# Changing a minibinder against a putative addiction module antidote protein

The target was a putative addiction module antidote protein from Micrococcales, possibly a single domain of it.

Target sequence: MEKEPIMTNETFAPFDSADYLNTFDDVAAYLEAVLENAEDDPKVIAAALGAIARSRNLSEIARQAGMSREGLYKALSADGNPTLATVVKVAHALGLRLHFEAIA

Starting binder: MSEAERIVNRIFLEALLRLLSRRRRRREEAEEIIAQFFYEDGGELYVNPERFREFLRELREEDERR

Computed backbone of the complex, before any changes:
Amino acid sequence: MEKEPIMTNETFAPFDSADYLNTFDDVAAYLEAVLENAEDDPKVIAAALGAIARSRNLSEIARQAGMSREGLYKALSADGNPTLATVVKVAHALGLRLHFEAIA
Amino acid sequence: MSEAERIVNRIFLEALLRLLSRRRRRREEAEEIIAQFFYEDGGELYVNPERFREFLRELREEDERR
Repeated sequence: MEKEPIMTNETFAPFDSADYLNTFDDVAAYLEAVLENAEDDPKVIAAALGAIARSRNLSEIARQAGMSREGLYKALSADGNPTLATVVKVAHALGLRLHFEAIA
Repeated sequence: MSEAERIVNRIFLEALLRLLSRRRRRREEAEEIIAQFFYEDGGELYVNPERFREFLRELREEDERR
């Protein structure tokens, strides 16, 4: 990867996956990958939900969840600690249902 | 950028690599295709937003024909 960027920098920007989740519109596959790689890290899970929410319409997701836009943004940041109620409301606003799967 | 955010970004790319590999492309080929849009500097990942967004749009259109 490193040797390709030497050619040009003028159009490059820091990568934020949230900017592309509208175009890569497979939220289920994305969340599956998150859980496979970081299922024990609530900060990563919260950040992933935040990326999806930002990619859709953060204000609309917040409205459906009964939260302010800023409150939702902070709760779903890497430094956030969302309540279970928040996670459920956000999941429903995104068209998702929580599912528990037994492990070993 | 936080460590959790870096992990989330790399997981997105892993999901994309899995999608490309399902189309009977070798993983190495999928990695080469994606790499043309990115470079890494100081542990941070940078992307060409216009080219990458167009690539994702084209990929989605191909998937919809199936």

All structures and outcomes here were computed predictions, not lab measurements.

## Ile7 to Glu

Once Ile7 to Glu was introduced, predicted binding became neither tighter nor weaker, so the starting binder remained the running best. Both side chains rested against target Val44 from the binder's first helix, suggesting that glutamate's short hydrocarbon stem could stand in for isoleucine.

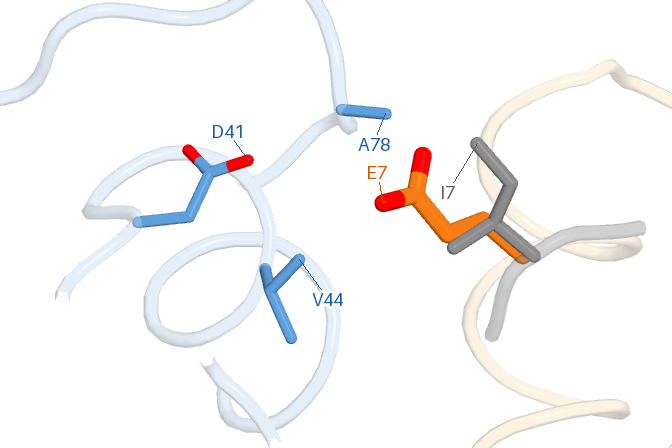
Ile7 to Glu near target Asp41, Val44 and Ala78, with the old binder laid onto the new pose (old side chain gray, new orange, target blue). Dashes in these pictures mark polar contacts in a single prediction; the discussion ignores those that don't recur across predictions.

## Phe12 to Tyr and Glu14 to Val

These first-helix changes gave tighter computed binding, and the design became the running best. Tyr12 kept phenylalanine's place among target Phe15, Ser17, Tyr20, Leu21, Phe24 and Tyr30, and added a hydrogen bond to the Tyr20 backbone. Val14 grazed target Ala33 and Asn37, where glutamate had made no lasting contact. Either change could have helped.

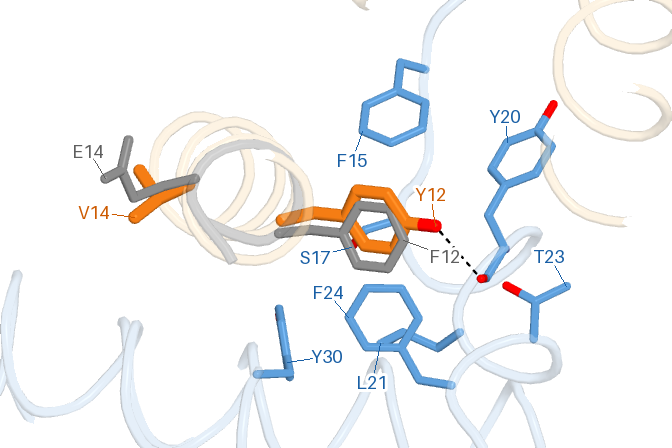
Phe12 to Tyr and Glu14 to Val, with target residues including Phe15, Tyr20, Leu21 and Tyr30.

## Arg60 to Asn

As far as predicted binding went, Arg60 to Asn was neutral, and it was not kept. The third-helix arginine had formed a salt bridge with target Asp25, whereas asparagine only brushed Thr23. That charge pair apparently contributed little.

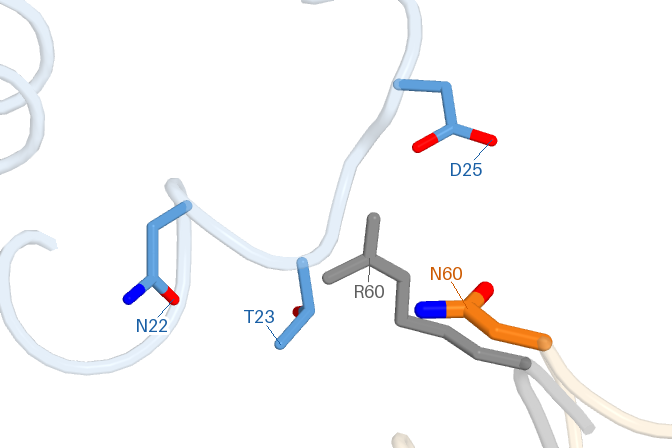
Arg60 to Asn beside target Asn22, Thr23 and Asp25.

## Tyr12 to Glu and Leu56 to Phe

Modelled binding deteriorated sharply after these changes, which were dropped. Tyr12 had filled a largely hydrophobic pocket, and third-helix Leu56 had lain against target Tyr20 and Thr23. The variant could not be placed reliably on the target. Burying a carboxylate would be costly, but the bulkier Phe56 may also have mattered.

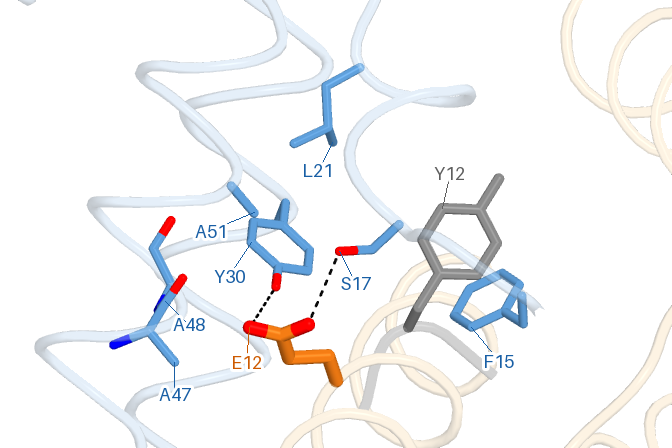
Tyr12 to Glu, with target residues including Phe15, Leu21 and Tyr30.

## Ala4 to Pro

With Ala4 to Pro, the binder was predicted to hold the target more tightly, making this the running best. Proline kept alanine's contacts with target Lys43 and Val44 and also reached Ala78. Binder Val8 gained target Tyr30, although Tyr12 and Ala15 lost some packing. Proline often suits a helix's first turn, and here its ring probably added useful nonpolar surface.

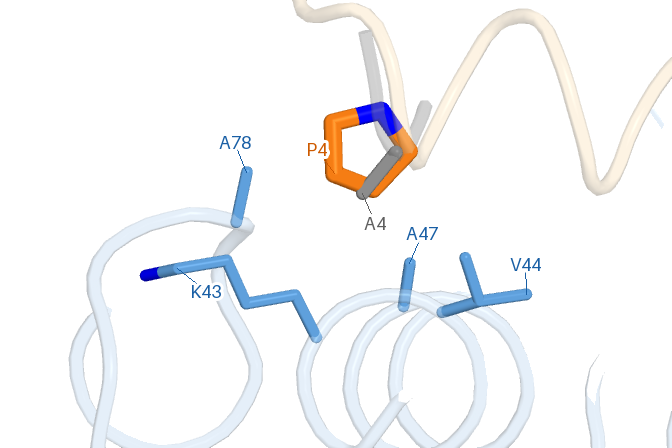
Ala4 to Pro among target Lys43, Val44, Ala47 and Ala78.

## Tyr12 to Trp

Once Tyr12 to Trp was introduced, the design became a much weaker predicted binder and was set aside. Tryptophan touched the same target residues and still hydrogen-bonded to the Tyr20 backbone, so the contacts did not explain the drop. Perhaps the larger ring strained the pocket.

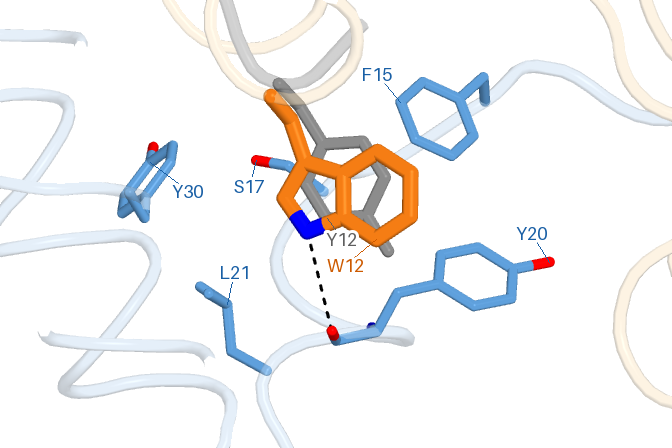
Tyr12 to Trp among target Phe15, Ser17, Tyr20, Leu21 and Tyr30.

## Arg18 to Phe

Computed binding for Arg18 to Phe was weaker, and arginine stayed. From the first helix, it had leaned on target Ala33 and formed a salt bridge with Glu36. Phenylalanine found no stable partner, presumably because this acidic patch offered little to an uncharged ring.

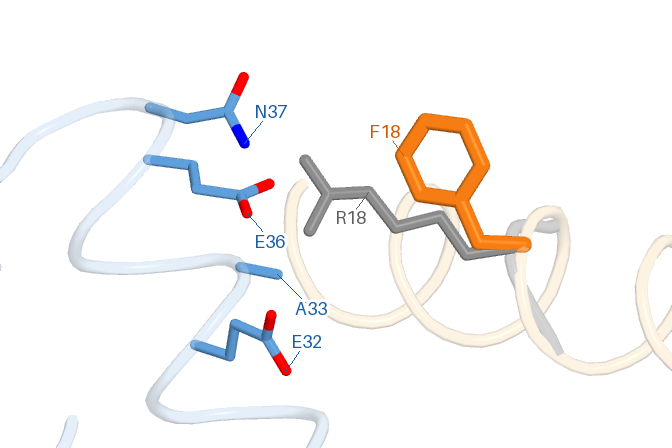
Arg18 to Phe near target Glu32, Ala33, Glu36 and Asn37.

## Glu40 to Asp, Leu45 to Asp and Arg53 to Leu

For predicted binding, this combination was detrimental, so it was discarded. Position 40, in the first strand, had no lasting contact either way, and third-helix position 53 still touched target Tyr20. In the second strand, Asp45 kept the backbone hydrogen bond to target Phe15 but lost leucine's packing against it. That was the likeliest cause, though it was not isolated.

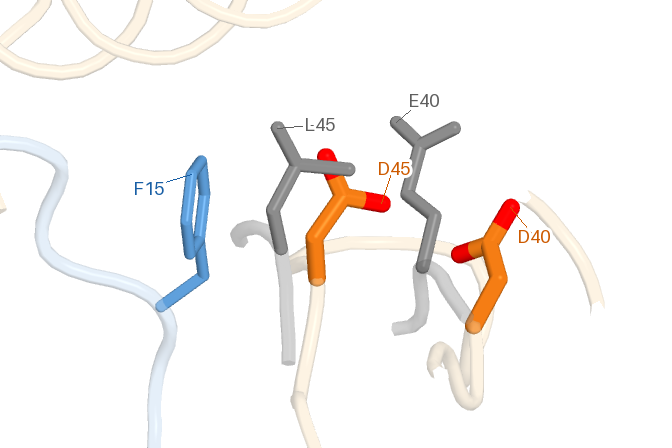
Leu45 to Asp and Glu40 to Asp, with target Phe15.

## Tyr46 to Ile and Arg60 to Leu

Predicted binding remained comparable after these changes, and neither was kept. Second-strand Ile46 held on to target Phe12 and Ala13 but lost tyrosine's contact with Pro14. Position 60 touched the target only lightly before and after. Isoleucine suits strands and seemed to cover enough surface, although contacts also shifted elsewhere.

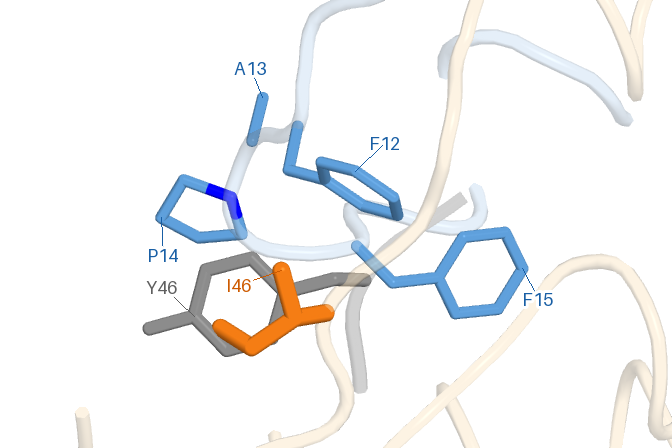
Tyr46 to Ile alongside target Phe12, Ala13, Pro14 and Phe15.

## Arg22 to Leu, Leu45 to Met and Phe52 to His

With these changes, the binder was predicted to grip far more loosely, and the running best stood. First-helix Leu22 lost arginine's glancing contact with target Glu32, while Met45 still engaged target Phe15 and third-helix His52 still met target Tyr20. Elsewhere, binder Tyr12 lost its hydrogen bond and Val8 left target Tyr30. The more polar histidine may have unsettled the packing, but no single cause was clear.

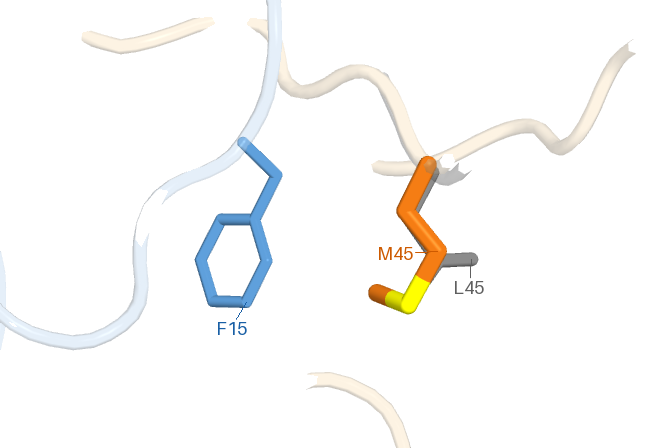
Leu45 to Met beside target Phe15.

## Tyr12 to Asn

Once Tyr12 to Asn was introduced, predicted binding became far weaker, and tyrosine stayed. No dependable bound arrangement emerged. A small polar amide probably could not replace the ring's packing against target Phe15, Tyr20, Leu21 and Tyr30.

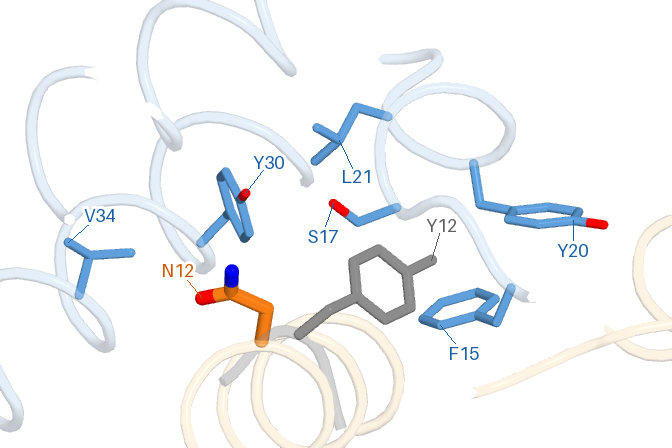
Tyr12 to Asn laid onto the earlier design's pose, with target residues including Phe15, Tyr20, Leu21 and Tyr30.

## Phe52 to Tyr and Arg53 to Gln

Computed binding for this pair was essentially unaltered, and it was not carried forward. Both third-helix positions still lay against target Tyr20. Binder Tyr12 lost its hydrogen bond to the Tyr20 backbone, hinting that this bond mattered less than the ring's fit.

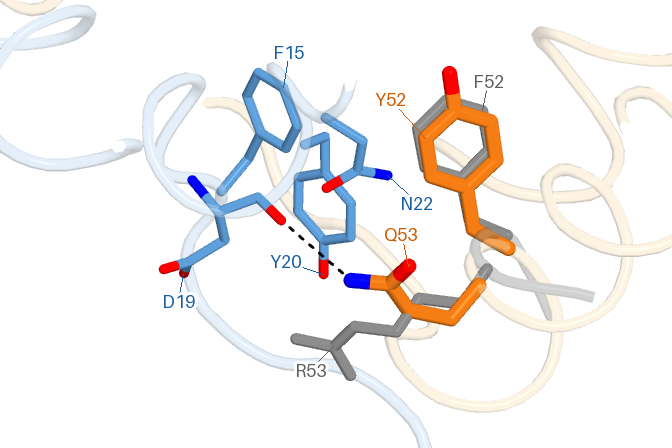
Arg53 to Gln and Phe52 to Tyr near target Phe15, Asp19, Tyr20 and Asn22.

## Tyr12 to His and Tyr39 to Val

As far as modelled binding went, these changes were highly detrimental, and both were dropped. First-strand Val39 kept tyrosine's contact with target Phe12. His12, however, left target Phe15, Ser17, Tyr20 and Leu21, hydrogen-bonding to Tyr30 and settling against Ala47 and Ala48. Neighbouring contacts shifted too, suggesting that the smaller, more polar ring failed to anchor the helix, though Val39 could have contributed.

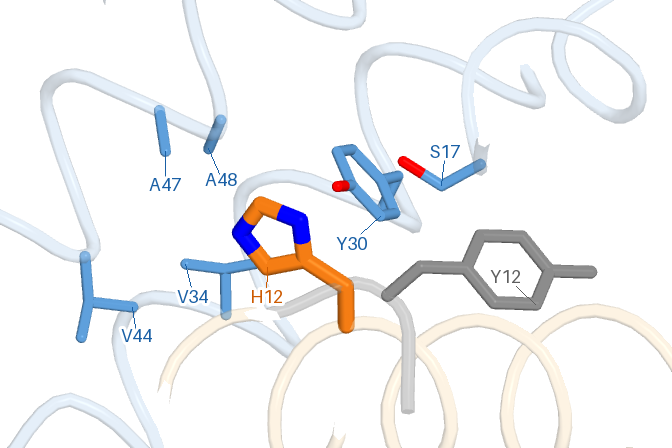
Tyr12 to His, with the old binder laid onto the new pose and target residues including Tyr30, Ala47 and Ala48.

## Arg18 to Leu

Predicted binding deteriorated after Arg18 to Leu, so it was not kept. Like phenylalanine, leucine lost both target Ala33 and the salt bridge to Glu36. Arginine's reach and positive charge seemed to be what this position needed.

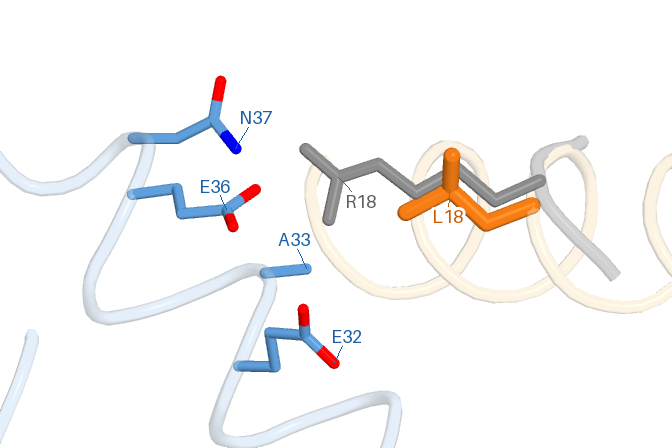
Arg18 to Leu near target Glu32, Ala33, Glu36 and Asn37.

## Ser2 to Asp and Glu5 to Gly

With these changes, the binder was predicted to bind as before, and the running best stood. Asp2, just ahead of the first helix, sat against target Ala78, which serine had only skimmed. Gly5 gave up glutamate's faint contact with target Ala47. Both positions appeared peripheral.

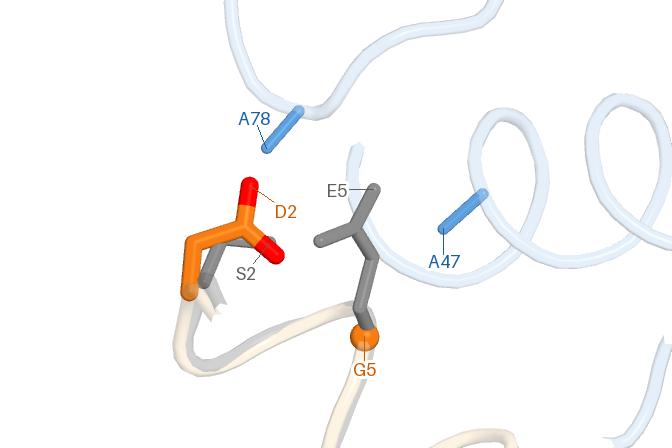
Ser2 to Asp and Glu5 to Gly near target Ala47 and Ala78.

## Leu19 to Arg, Pro49 to Glu and Glu58 to Lys

Once these changes were introduced, predicted binding became tighter, and the design became the running best. First-helix Arg19 formed a salt bridge with target Asp26, where leucine had found no partner. In the third helix, Glu49 pressed on target Ala13, which proline had only grazed, but approached the like-charged Asp19. Position 58 made no lasting contact either way. The new salt bridge was a plausible but unisolated source of the gain.

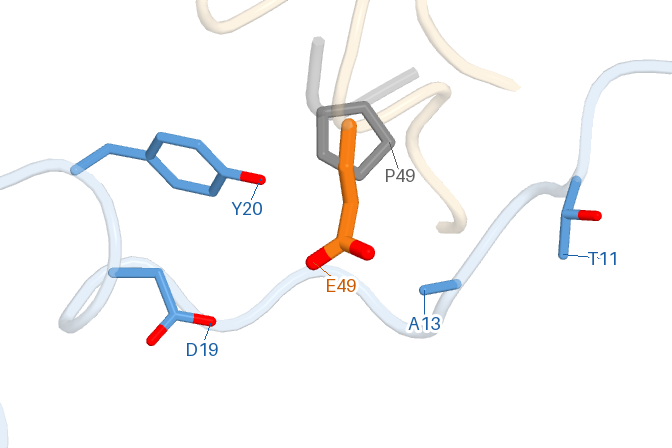
Pro49 to Glu near target Thr11, Ala13, Asp19 and Tyr20.

## Glu3 to Pro and Arg18 to Leu

Computed binding for this pair was far weaker, and it was discarded. Arg18 had by now bridged to target Glu32 and Glu36, and leucine reached neither. Position 3, at the start of the first helix, had no stable contact before or after. The earlier leucine result pointed to position 18, although a proline beside Pro4 may have added to the loss.

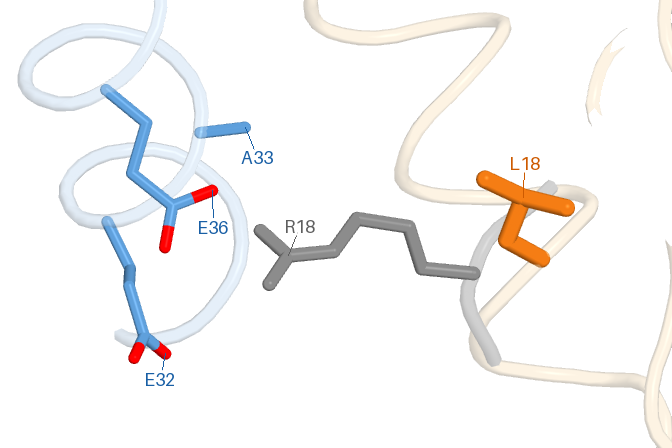
Arg18 to Leu near target Glu32, Ala33 and Glu36.

## The overall best design

The best design carried Ala4 to Pro, Phe12 to Tyr, Glu14 to Val, Leu19 to Arg, Pro49 to Glu and Glu58 to Lys. It was predicted to bind far better than the starting binder, with a confidently modelled interface.

Final binder: MSEPERIVNRIYLVALLRRLSRRRRRREEAEEIIAQFFYEDGGELYVNEERFREFLRKLREEDERR

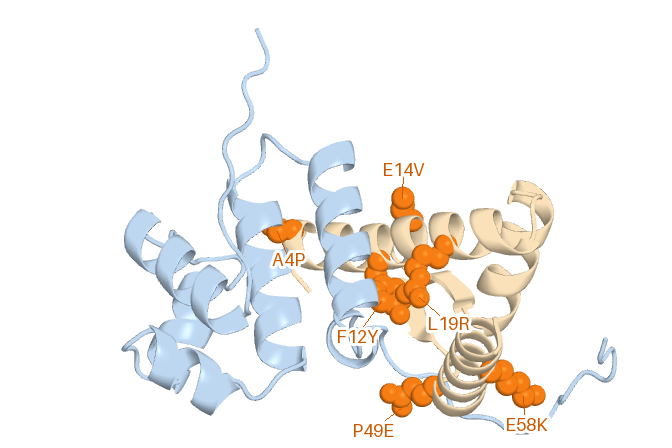
The whole final complex, with the target pale blue, the binder pale orange and side chains that differ from the start as orange spheres.

## What this target wants from a binder

The predictions favored a six-membered aromatic ring at binder position 12, among target Phe15, Tyr20, Leu21 and Tyr30. Tyrosine or phenylalanine fitted, while every design with a larger, smaller or charged residue there fared far worse.

They also favored positive charge facing the target's acidic residues: Arg18 toward Glu32 and Glu36 and, less certainly, Arg19 toward Asp26. Hydrophobic replacements at 18 are best avoided. Proline suited position 4, against target Lys43 and Val44.

The binder's second strand paired through Leu45 and Val47 with the backbone of target Phe15 and Ala13, while binder Phe52 and Leu56 covered target Tyr20. Leucine at 45 and phenylalanine or tyrosine at 52 looked safest, though the evidence came from combined changes. Binder Val8, Asn9 and Ile11 also lined the interface but were never varied. Positions 2, 5, 7, 46 and 60 tolerated the substitutions tried with little predicted effect.